Side-chain swaps in a nanobody against an Actinomycetota flavodoxin-like protein

The target was a flavodoxin-like domain-containing protein from Actinomycetota, possibly a single domain of it.

Target sequence: MKGMVVYKSWWGSCKRIAEAIAEGLMETGHEVRLVAVEEAGKPDPSLDFVVIGAATRWPGAWPKIKRYAKRFTKKSFAGKPFATFSTGGSVNTDEPLTQASEVLYELLEARGLVALAPPFKAAIEGYKPPGKGEDRGTLPDSELTRAREFGRELGRKLSIGKPYST

Starting nanobody, numbered sequentially along the chain: QVKLQQSGGGLVQPGGSLRLSCAASESIREILRMGWYRQAPGNQRELVATIGLSGKIRYADSVKGRFTISRDNAKNTVYLQMNNLEPGDTAVYYCNLLAEIEEGYYLNYWGQGTQVTVSS

Predicted structure:
Amino acid sequence: MKGMVVYKSWWGSCKRIAEAIAEGLMETGHEVRLVAVEEAGKPDPSLDFVVIGAATRWPGAWPKIKRYAKRFTKKSFAGKPFATFSTGGSVNTDEPLTQASEVLYELLEARGLVALAPPFKAAIEGYKPPGKGEDRGTLPDSELTRAREFGRELGRKLSIGKPYST
Amino acid sequence: QVKLQQSGGGLVQPGGSLRLSCAASESIREILRMGWYRQAPGNQRELVATIGLSGKIRYADSVKGRFTISRDNAKNTVYLQMNNLEPGDTAVYYCNLLAEIEEGYYLNYWGQGTQVTVSS
């Protein structure tokens, strides 16, 4: 199948996750356009599937990827498979922030696309925001391995046409 | 500041019914998802049901056919109708909203919790 992996990254970690997911998809026999949201252009109605993700940011500094998600019109994209992903420093904490993948999931589903999987959430380790020792954190290699396997699972589901139902 | 006010719940015999409700106390820019979760003593909080922006509904396998989620957008209120209750449904039930409070800024809001007890 032909699809895209579109992302918004700030410091490179979300881009690396997007690359790993795209590799997993290609390993299962799919053609994938990997692109930053700033370079993506209008959504191509000929795509068979869409994968979209962003780094999780407080206070929601990813309006470009949100606006891009809204450009997937029901007329052209209803019924097409999708998945979402995000990176975040709070994923494994007791009180995780709302992840960008959760928001993107609801936005695409509302536009009539059909989810292939729950939102994928990659954990950034050691992140410290400005004013608290400032550290952009580290993306563990195990998260890249998980992301590549997520891409393979999406690809297998695309080949058999099995959507995420629950 | 958004607050969720839950109501309903209580003690009921097996096979009985209860209806939970949860209302937002203030205006919200947009609600993307409303849902119900539950937590029994010693367990992690688990999903019960959600209803998304499109109206798409999801249920946990353990409650399918017995529970019904619905929403009233005019009142920013979500409901859970629980029929044919079993002792295994005993838990504290929490409502959840995923909402946009400012352009591009999203938060999960949680209700205070409502005890449901199904006693044999």
């Amino acid at each position: 199948m032909k699809g895209m992996v579109v992302y918004k990254s700030w410091w490179g970690s979300c881009k690396r996750i997007a690359e790993a997911i795209a590799e997993g998809l290609m390993e299962t026999g799919h053609e994938v356009r990997l692109v930053a949201v700033e370079e993506a252009g209008k959504p191509d109605p000929s795509l068979d599937f869409v994968v979209i993700g962003a780094a999780t940011r407080w206070p929601g500094a990813w309006p470009k990827i949100k606006r891009y998600a809204k450009r997937f019109t029901k007329k052209s994209f209803a019924g097409k498979p999708f998945a979402t992903f995000s990176t975040g420093g709070s994923v494994n904490t007791d009180e995780p922030l709302t992840q960008a993948s959760e928001v993107l999931y609801e936005l695409l589903e509302a536009r009539g696309l059909v989810a292939l999987a729950p939102p994928f959430k990659a954990a950034i380790e050691g992140y410290k925001p400005p004013g608290k020792g400032e550290d952009r954190g580290t993306l563990p290699d195990s998260e890249l391995t998980r992301a590549r396997e997520f891409g393979r699972e999406l690809g297998r589901k695309l080949s058999i046409g099995k959507p995420y139902s629950t | 500041q958004v607050k969720l006010q839950q109501s309903g719940g209580g003690l009921v015999q097996p096979g009985g019914s209860l209806r939970l409700s949860c209302a937002a106390s203030e205006s919200i820019r947009e609600i993307l998802r409303m849902g119900w979760y539950r937590q029994a003593p010693g367990n992690q909080r688990e999903l019960v049901a959600t209803i998304g922006l499109s109206g798409k509904i999801r249920y946990a396998d353990s409650v399918k056919g017995r529970f019904t989620i619905s929403r009233d957008n005019a009142k920013n209120t979500v409901y859970l109708q629980m029929n044919n209750l079993e002792p295994g449904d005993t838990a504290v039930y929490y409502c959840n909203l995923l909402a946009e409070i400012e352009e591009g800024y999203y938060l999960n809001y949680w209700g205070q919790g409502t005890q449901v007890t199904v006693s044999s």

Every structure and binding outcome described here was computed, and none was measured.

The first trial combined R29S in CDR1, K56R in CDR2 and G104D in CDR3, and was predicted to be neutral. Position 29 made no lasting contact with either side chain. R56 kept the lysine's packing against target E109 and added a salt bridge, while D104, replacing a glycine that only grazed the target, packed on target P63 and paired with K66. These charge pairs brought no net benefit, and binder L32 lost contact with target L107. The starting design remained the reference, the best design so far.

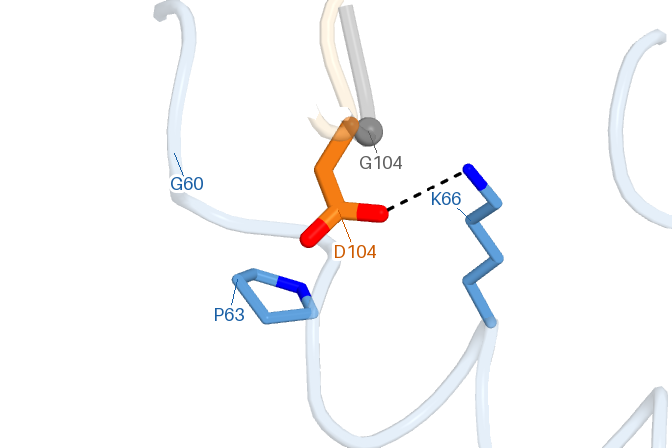
G104D beside target G60, P63 and K66, with the old side chain gray, the new one orange and target residues blue. Each close-up shows one of several predicted models, with close polar atoms joined by dashes; the text goes by what most predictions agree on, which may be fewer bonds.

In the second trial, S54R in CDR2 weakened predicted binding. The serine had rested against A110 on a target helix, and the arginine variant could not be placed reliably. A long side chain may have lacked room there, despite the acidic target E109 nearby.

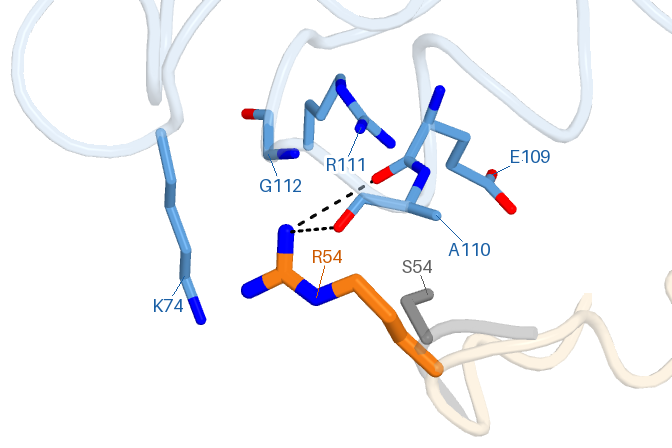
S54R with target K74, E109, A110, R111 and G112.

S54V, with Y105M and Y106I in CDR3, gave a predicted loss in the third trial. Binder Y105 had lain on target loop residues P59 and G60, while Y106 had packed on W62, K66 and V103 and hydrogen-bonded to K66. The variant's position was uncertain. Losing the broad aromatic rings was a plausible cause, but could not be separated from the swap at 54.

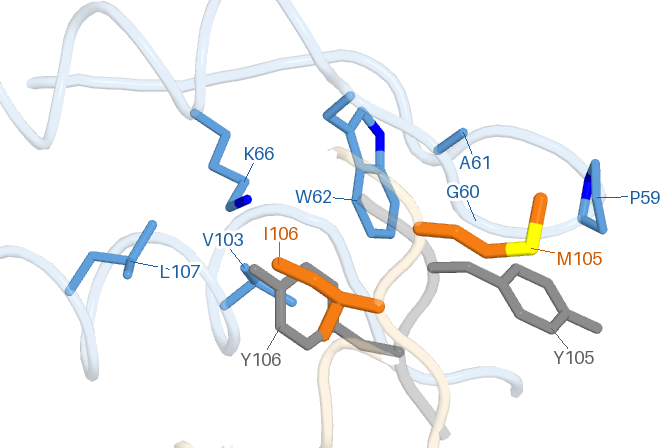
Y106I and Y105M among target P59, G60, A61, W62, K66 and V103.

The fourth trial, R58S in CDR2, was predicted to be deleterious. The arginine had formed a salt bridge with target E109, hydrogen-bonded to target Y105 and packed on Y164. Serine, short and uncharged, probably could not replace these contacts, and no dependable complex emerged.

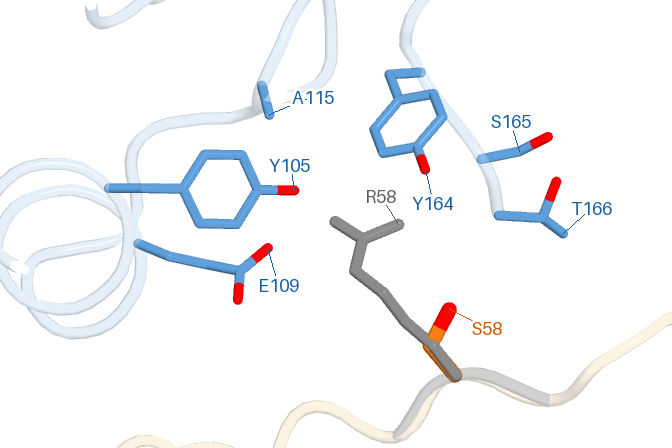
R58S, laid onto the earlier design's pose, with target Y105, E109 and Y164.

Predicted affinity was higher after L107P in CDR3, the fifth trial. The leucine had only brushed target T98, and the proline lightly touched both T98 and P59. The contacts did not explain the gain, since binder L32 lost its packing on target L107, R58 its packing on Y164, and N108 its backbone hydrogen bond to T98. Proline restricts the backbone and may have steadied the loop. This design became the reference.

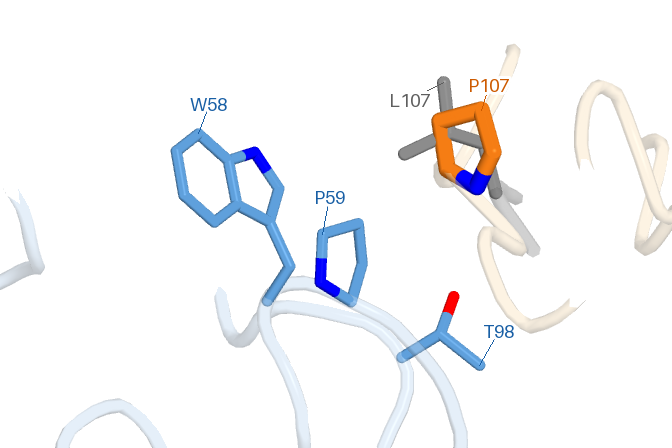
L107P near target W58, P59 and T98.

The sixth trial tested N108Q in CDR3, which left predicted binding essentially unchanged. The asparagine had been grazing target P96 and T98, and the longer glutamine reached E102 with a hydrogen bond. An exposed hydrogen bond may be worth little more than the bonds to water it replaces. The swap was not kept.

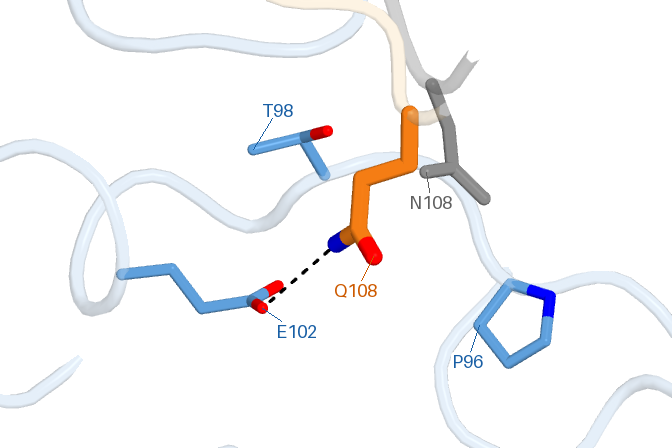
N108Q with target P96, T98 and E102.

Pairing R58K with N108Q in the seventh trial produced a predicted gain. K58 gave up the arginine's salt bridge with target E109 and packed on T166, while Q108, like the asparagine, only skimmed P96 and T98. Elsewhere, binder L53 gained packing on target L107, S54 a hydrogen bond to E109, and E103 packing on K66. Because N108Q alone had been neutral, the lysine or the combination seemed responsible, perhaps by letting neighboring residues settle. Both swaps entered the reference.

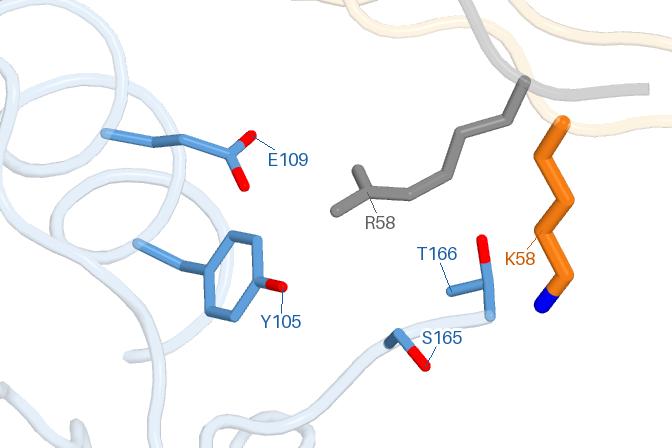
R58K with target Y105, E109, S165 and T166.

The eighth trial made three CDR3 swaps, L98K, E103D and G104L, and predicted affinity was lower. K98 exchanged the leucine's packing on target T98 for a salt bridge with E102, while binder R33 left E102 for E106 and E109. Binder E103 had packed on target P63 and K66 and paired with K66 and R67, but the shorter aspartate kept only the K66 salt bridge. L104 packed on P63 without the glycine's backbone hydrogen bond to A61. Any of these changes could have contributed.

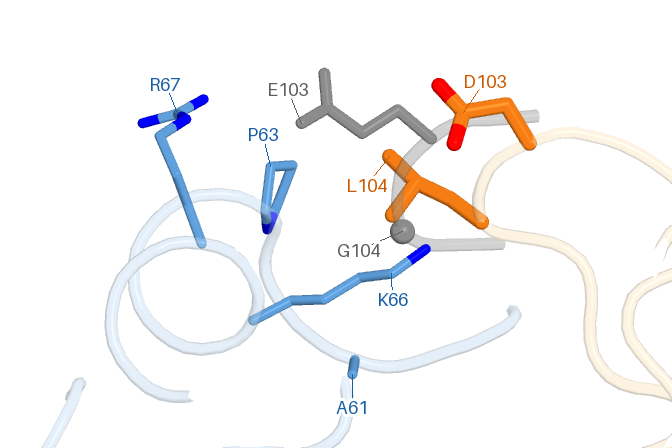
G104L and E103D with target A61, P63, K66 and R67.

L32Y in CDR1, together with S54D and Y105K, was predicted to be deleterious in the ninth trial. Y32 kept the leucine's packing on target V103 and E106, and added L107 and a hydrogen bond to K66. D54 lost the serine's hydrogen bond to target E109, as might be expected of an acid facing another, and paired with K74. K105 lost the tyrosine's hold on target P59. The nanobody shifted as a whole, so the new contacts may have reflected a poorer overall fit.

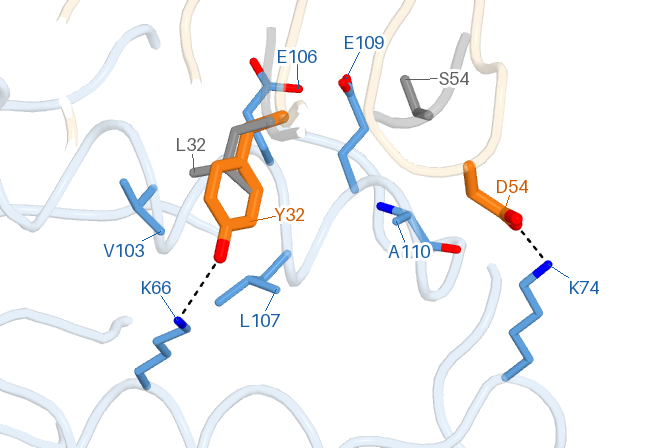
L32Y and S54D with target K66, K74, V103, E106, L107, E109 and A110.

The tenth trial, L53F in CDR2, brought a large predicted loss. The leucine had packed on target E106, L107 and A110, with its backbone hydrogen-bonded to E106. With phenylalanine, no reliable binding position was found. Both side chains are hydrophobic, which suggested that the larger, rigid ring fitted this helix surface poorly.

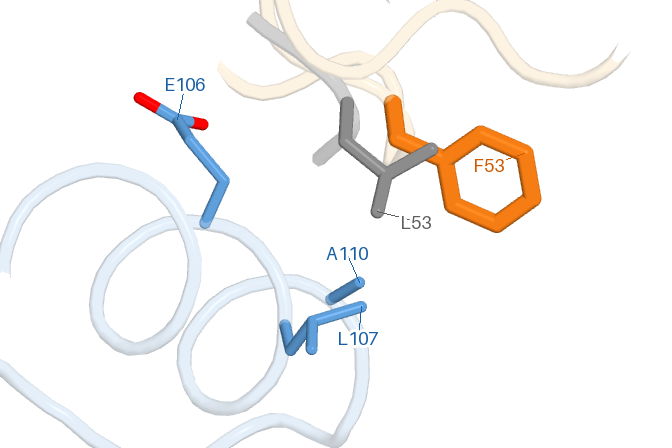
L53F against target E106, L107 and A110.

With G104L alone, in the eleventh trial, predicted binding was much weaker. The leucine packed on target P63 and K66, but the glycine's backbone hydrogen bond to A61 disappeared, as did the bonds from binder E30 to target K70 and from L53 to E106. New contacts by binder R33 and K58 evidently did not compensate. A bulky nonpolar group seemed ill suited to a spot beside the charged target K66.

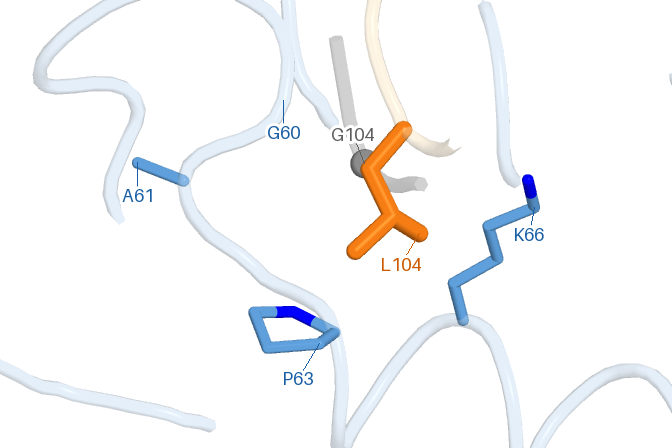
G104L with target G60, A61, P63 and K66.

The twelfth trial combined G52R in CDR2 with L53F and G104D, and predicted affinity was far lower. The variant had no trustworthy pose. Binder G52 had only just touched target E106, L53 had packed on the same helix, and G104 had bonded to the A61 backbone. L53F alone had already caused a large predicted loss, so little could be learned about the other two swaps.

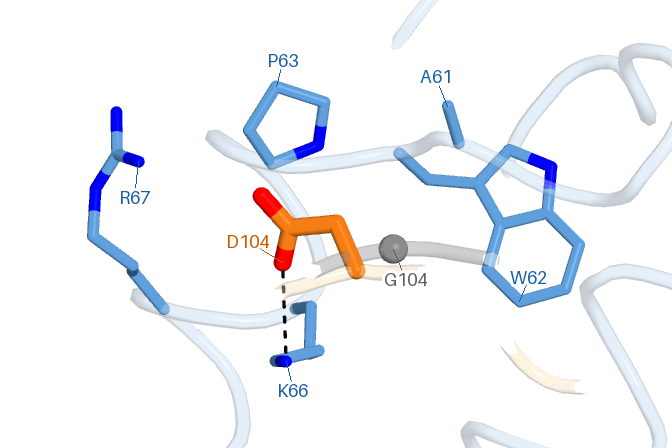
G104D with target A61, W62, P63, K66 and R67.

K56L, Y106N and P107Y, the thirteenth trial, were together predicted to be strongly deleterious. Binder K56 had paired with target E109, and P107 had lightly touched P59 and T98. Y106 had packed on G60, K66, T98 and V103, with backbone hydrogen bonds involving P59 and T98. The variant could not be positioned with confidence. It lacked a charge, a well-packed ring and the proline's constraint, and their separate costs were unknown.

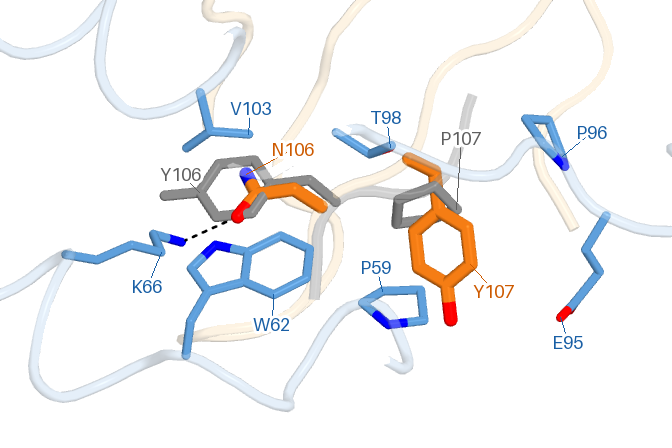
Y106N and P107Y with target P59, W62, K66, T98 and V103.

In the fourteenth trial, R33V in CDR1 caused a large predicted loss. The arginine's salt bridge with target E102 gave way to valine packing on E106, and binder L53 lost contact with target L107. This acidic face of the helix appeared to need a long, positively charged partner.

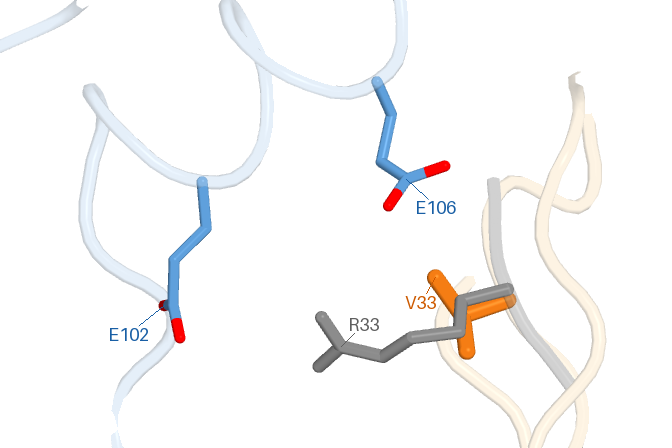
R33V with target E102 and E106.

The fifteenth trial combined E30R in CDR1 with K58R and G104D, and predicted binding was much stronger. R30 lost the glutamate's salt bridge with target K70 and only grazed L107. The restored R58 left T166 to hydrogen-bond to target Y105 and pair with E109, which lost its salt bridge with binder K56. D104 traded the glycine's backbone bond to A61 for packing on P63 and a salt bridge with K66, a charge match that leucine could not offer. The framework also engaged a target loop, with Q39 hydrogen-bonding to D94 and R45 packing on D94 and E95. No swap could be credited alone, particularly as the first trial had included both R58 and D104 without a predicted gain. All three were carried into the reference.

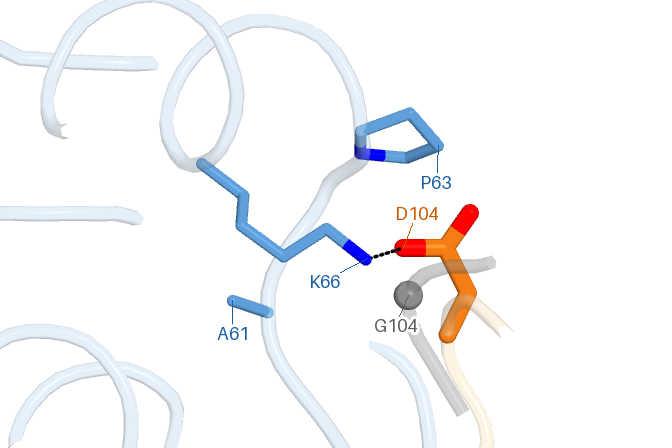
G104D with target A61, P63 and K66.

S54T lowered predicted affinity in the sixteenth trial. The serine had packed on target E109 and A110, whereas the threonine kept only A110, and neighboring binder L53 lost its packing on E106. Binder R58 and Q108 gained contacts elsewhere, but even an added methyl group seemed to disturb the close fit of CDR2 against the helix.

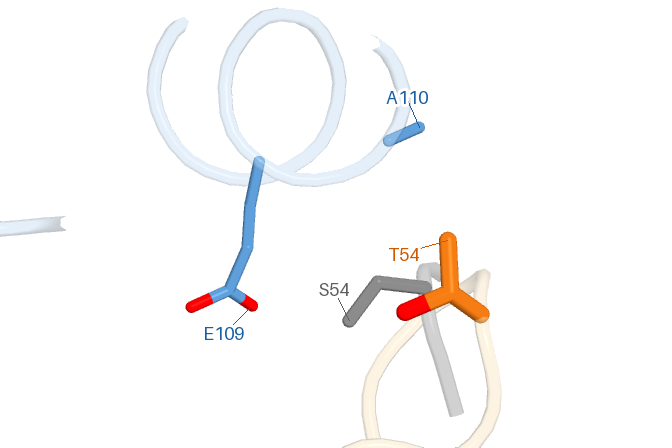
S54T with target E109 and A110.

For L32W with E103Y, the seventeenth trial, the predicted loss was large. Binder L32 had packed on target V103 and E106, while binder E103 had been only marginally in touch with K66. No convincing complex was obtained. Crowding by tryptophan at the more closely packed position was a reasonable explanation, although it was not tested alone.

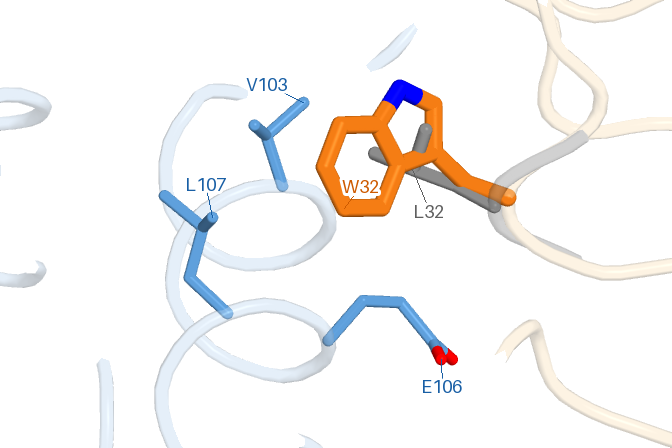
L32W with target V103, E106 and L107.

The eighteenth trial paired L98F with D104G, and predicted binding fell sharply. Binder L98 had packed on target T98, and D104 had packed on P63 and paired with K66. The variant's placement was unreliable. Glycine at 104 had been tolerated in earlier references, so the cause could have been the bulkier phenylalanine, a new dependence on the aspartate, or both.

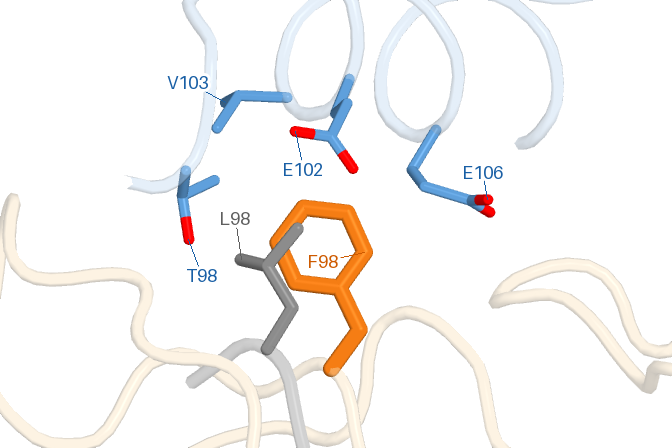
L98F with target T98, E102, V103 and E106.

The best design overall came from the fifteenth trial. It differed from the start by E30R, G104D, L107P and N108Q, and had a confidently modelled interface and far higher predicted affinity.

Final sequence: QVKLQQSGGGLVQPGGSLRLSCAASESIRRILRMGWYRQAPGNQRELVATIGLSGKIRYADSVKGRFTISRDNAKNTVYLQMNNLEPGDTAVYYCNLLAEIEEDYYPQYWGQGTQVTVSS

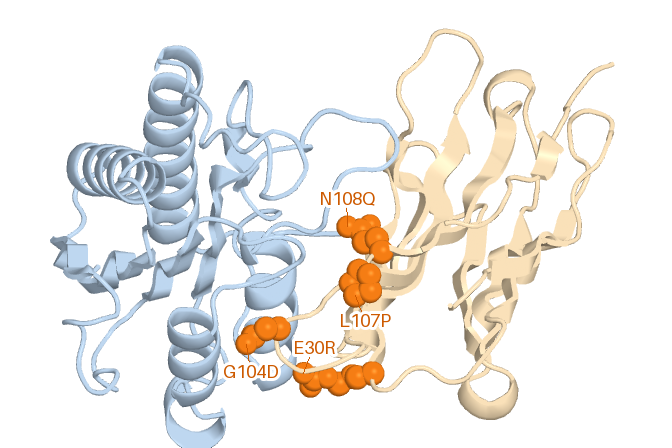
The final complex, with the target pale blue, the binder pale orange and side chains that differ from the start as orange spheres.

Taken together, the predictions favored a binder that met the target's acidic helix with long basic side chains: arginine at 33 for target E102, and arginine or lysine at 58, where arginine reached target E109 and Y105. On the same helix they favored leucines at binder positions 32 and 53, against target V103, E106 and A110, and a small serine at 54. In CDR3, the preferred design placed L98 on target T98, Y105 on W58 and P59, Y106 on G60, K66 and V103, and D104 beside K66, with a proline at 107 that may have steadied the loop. Framework Q39, R45 and W110 extended the interface to target D94 and E95, although these positions were never varied.

The predictions disfavored short uncharged residues at binder positions 33 and 58, phenylalanine at 53, larger residues at 54 and leucine at 104. Aromatic rings at 32 or 98 and removal of the tyrosines at 105 and 106 also accompanied predicted losses, though only alongside other swaps. An added salt bridge or hydrogen bond did not by itself ensure a predicted gain.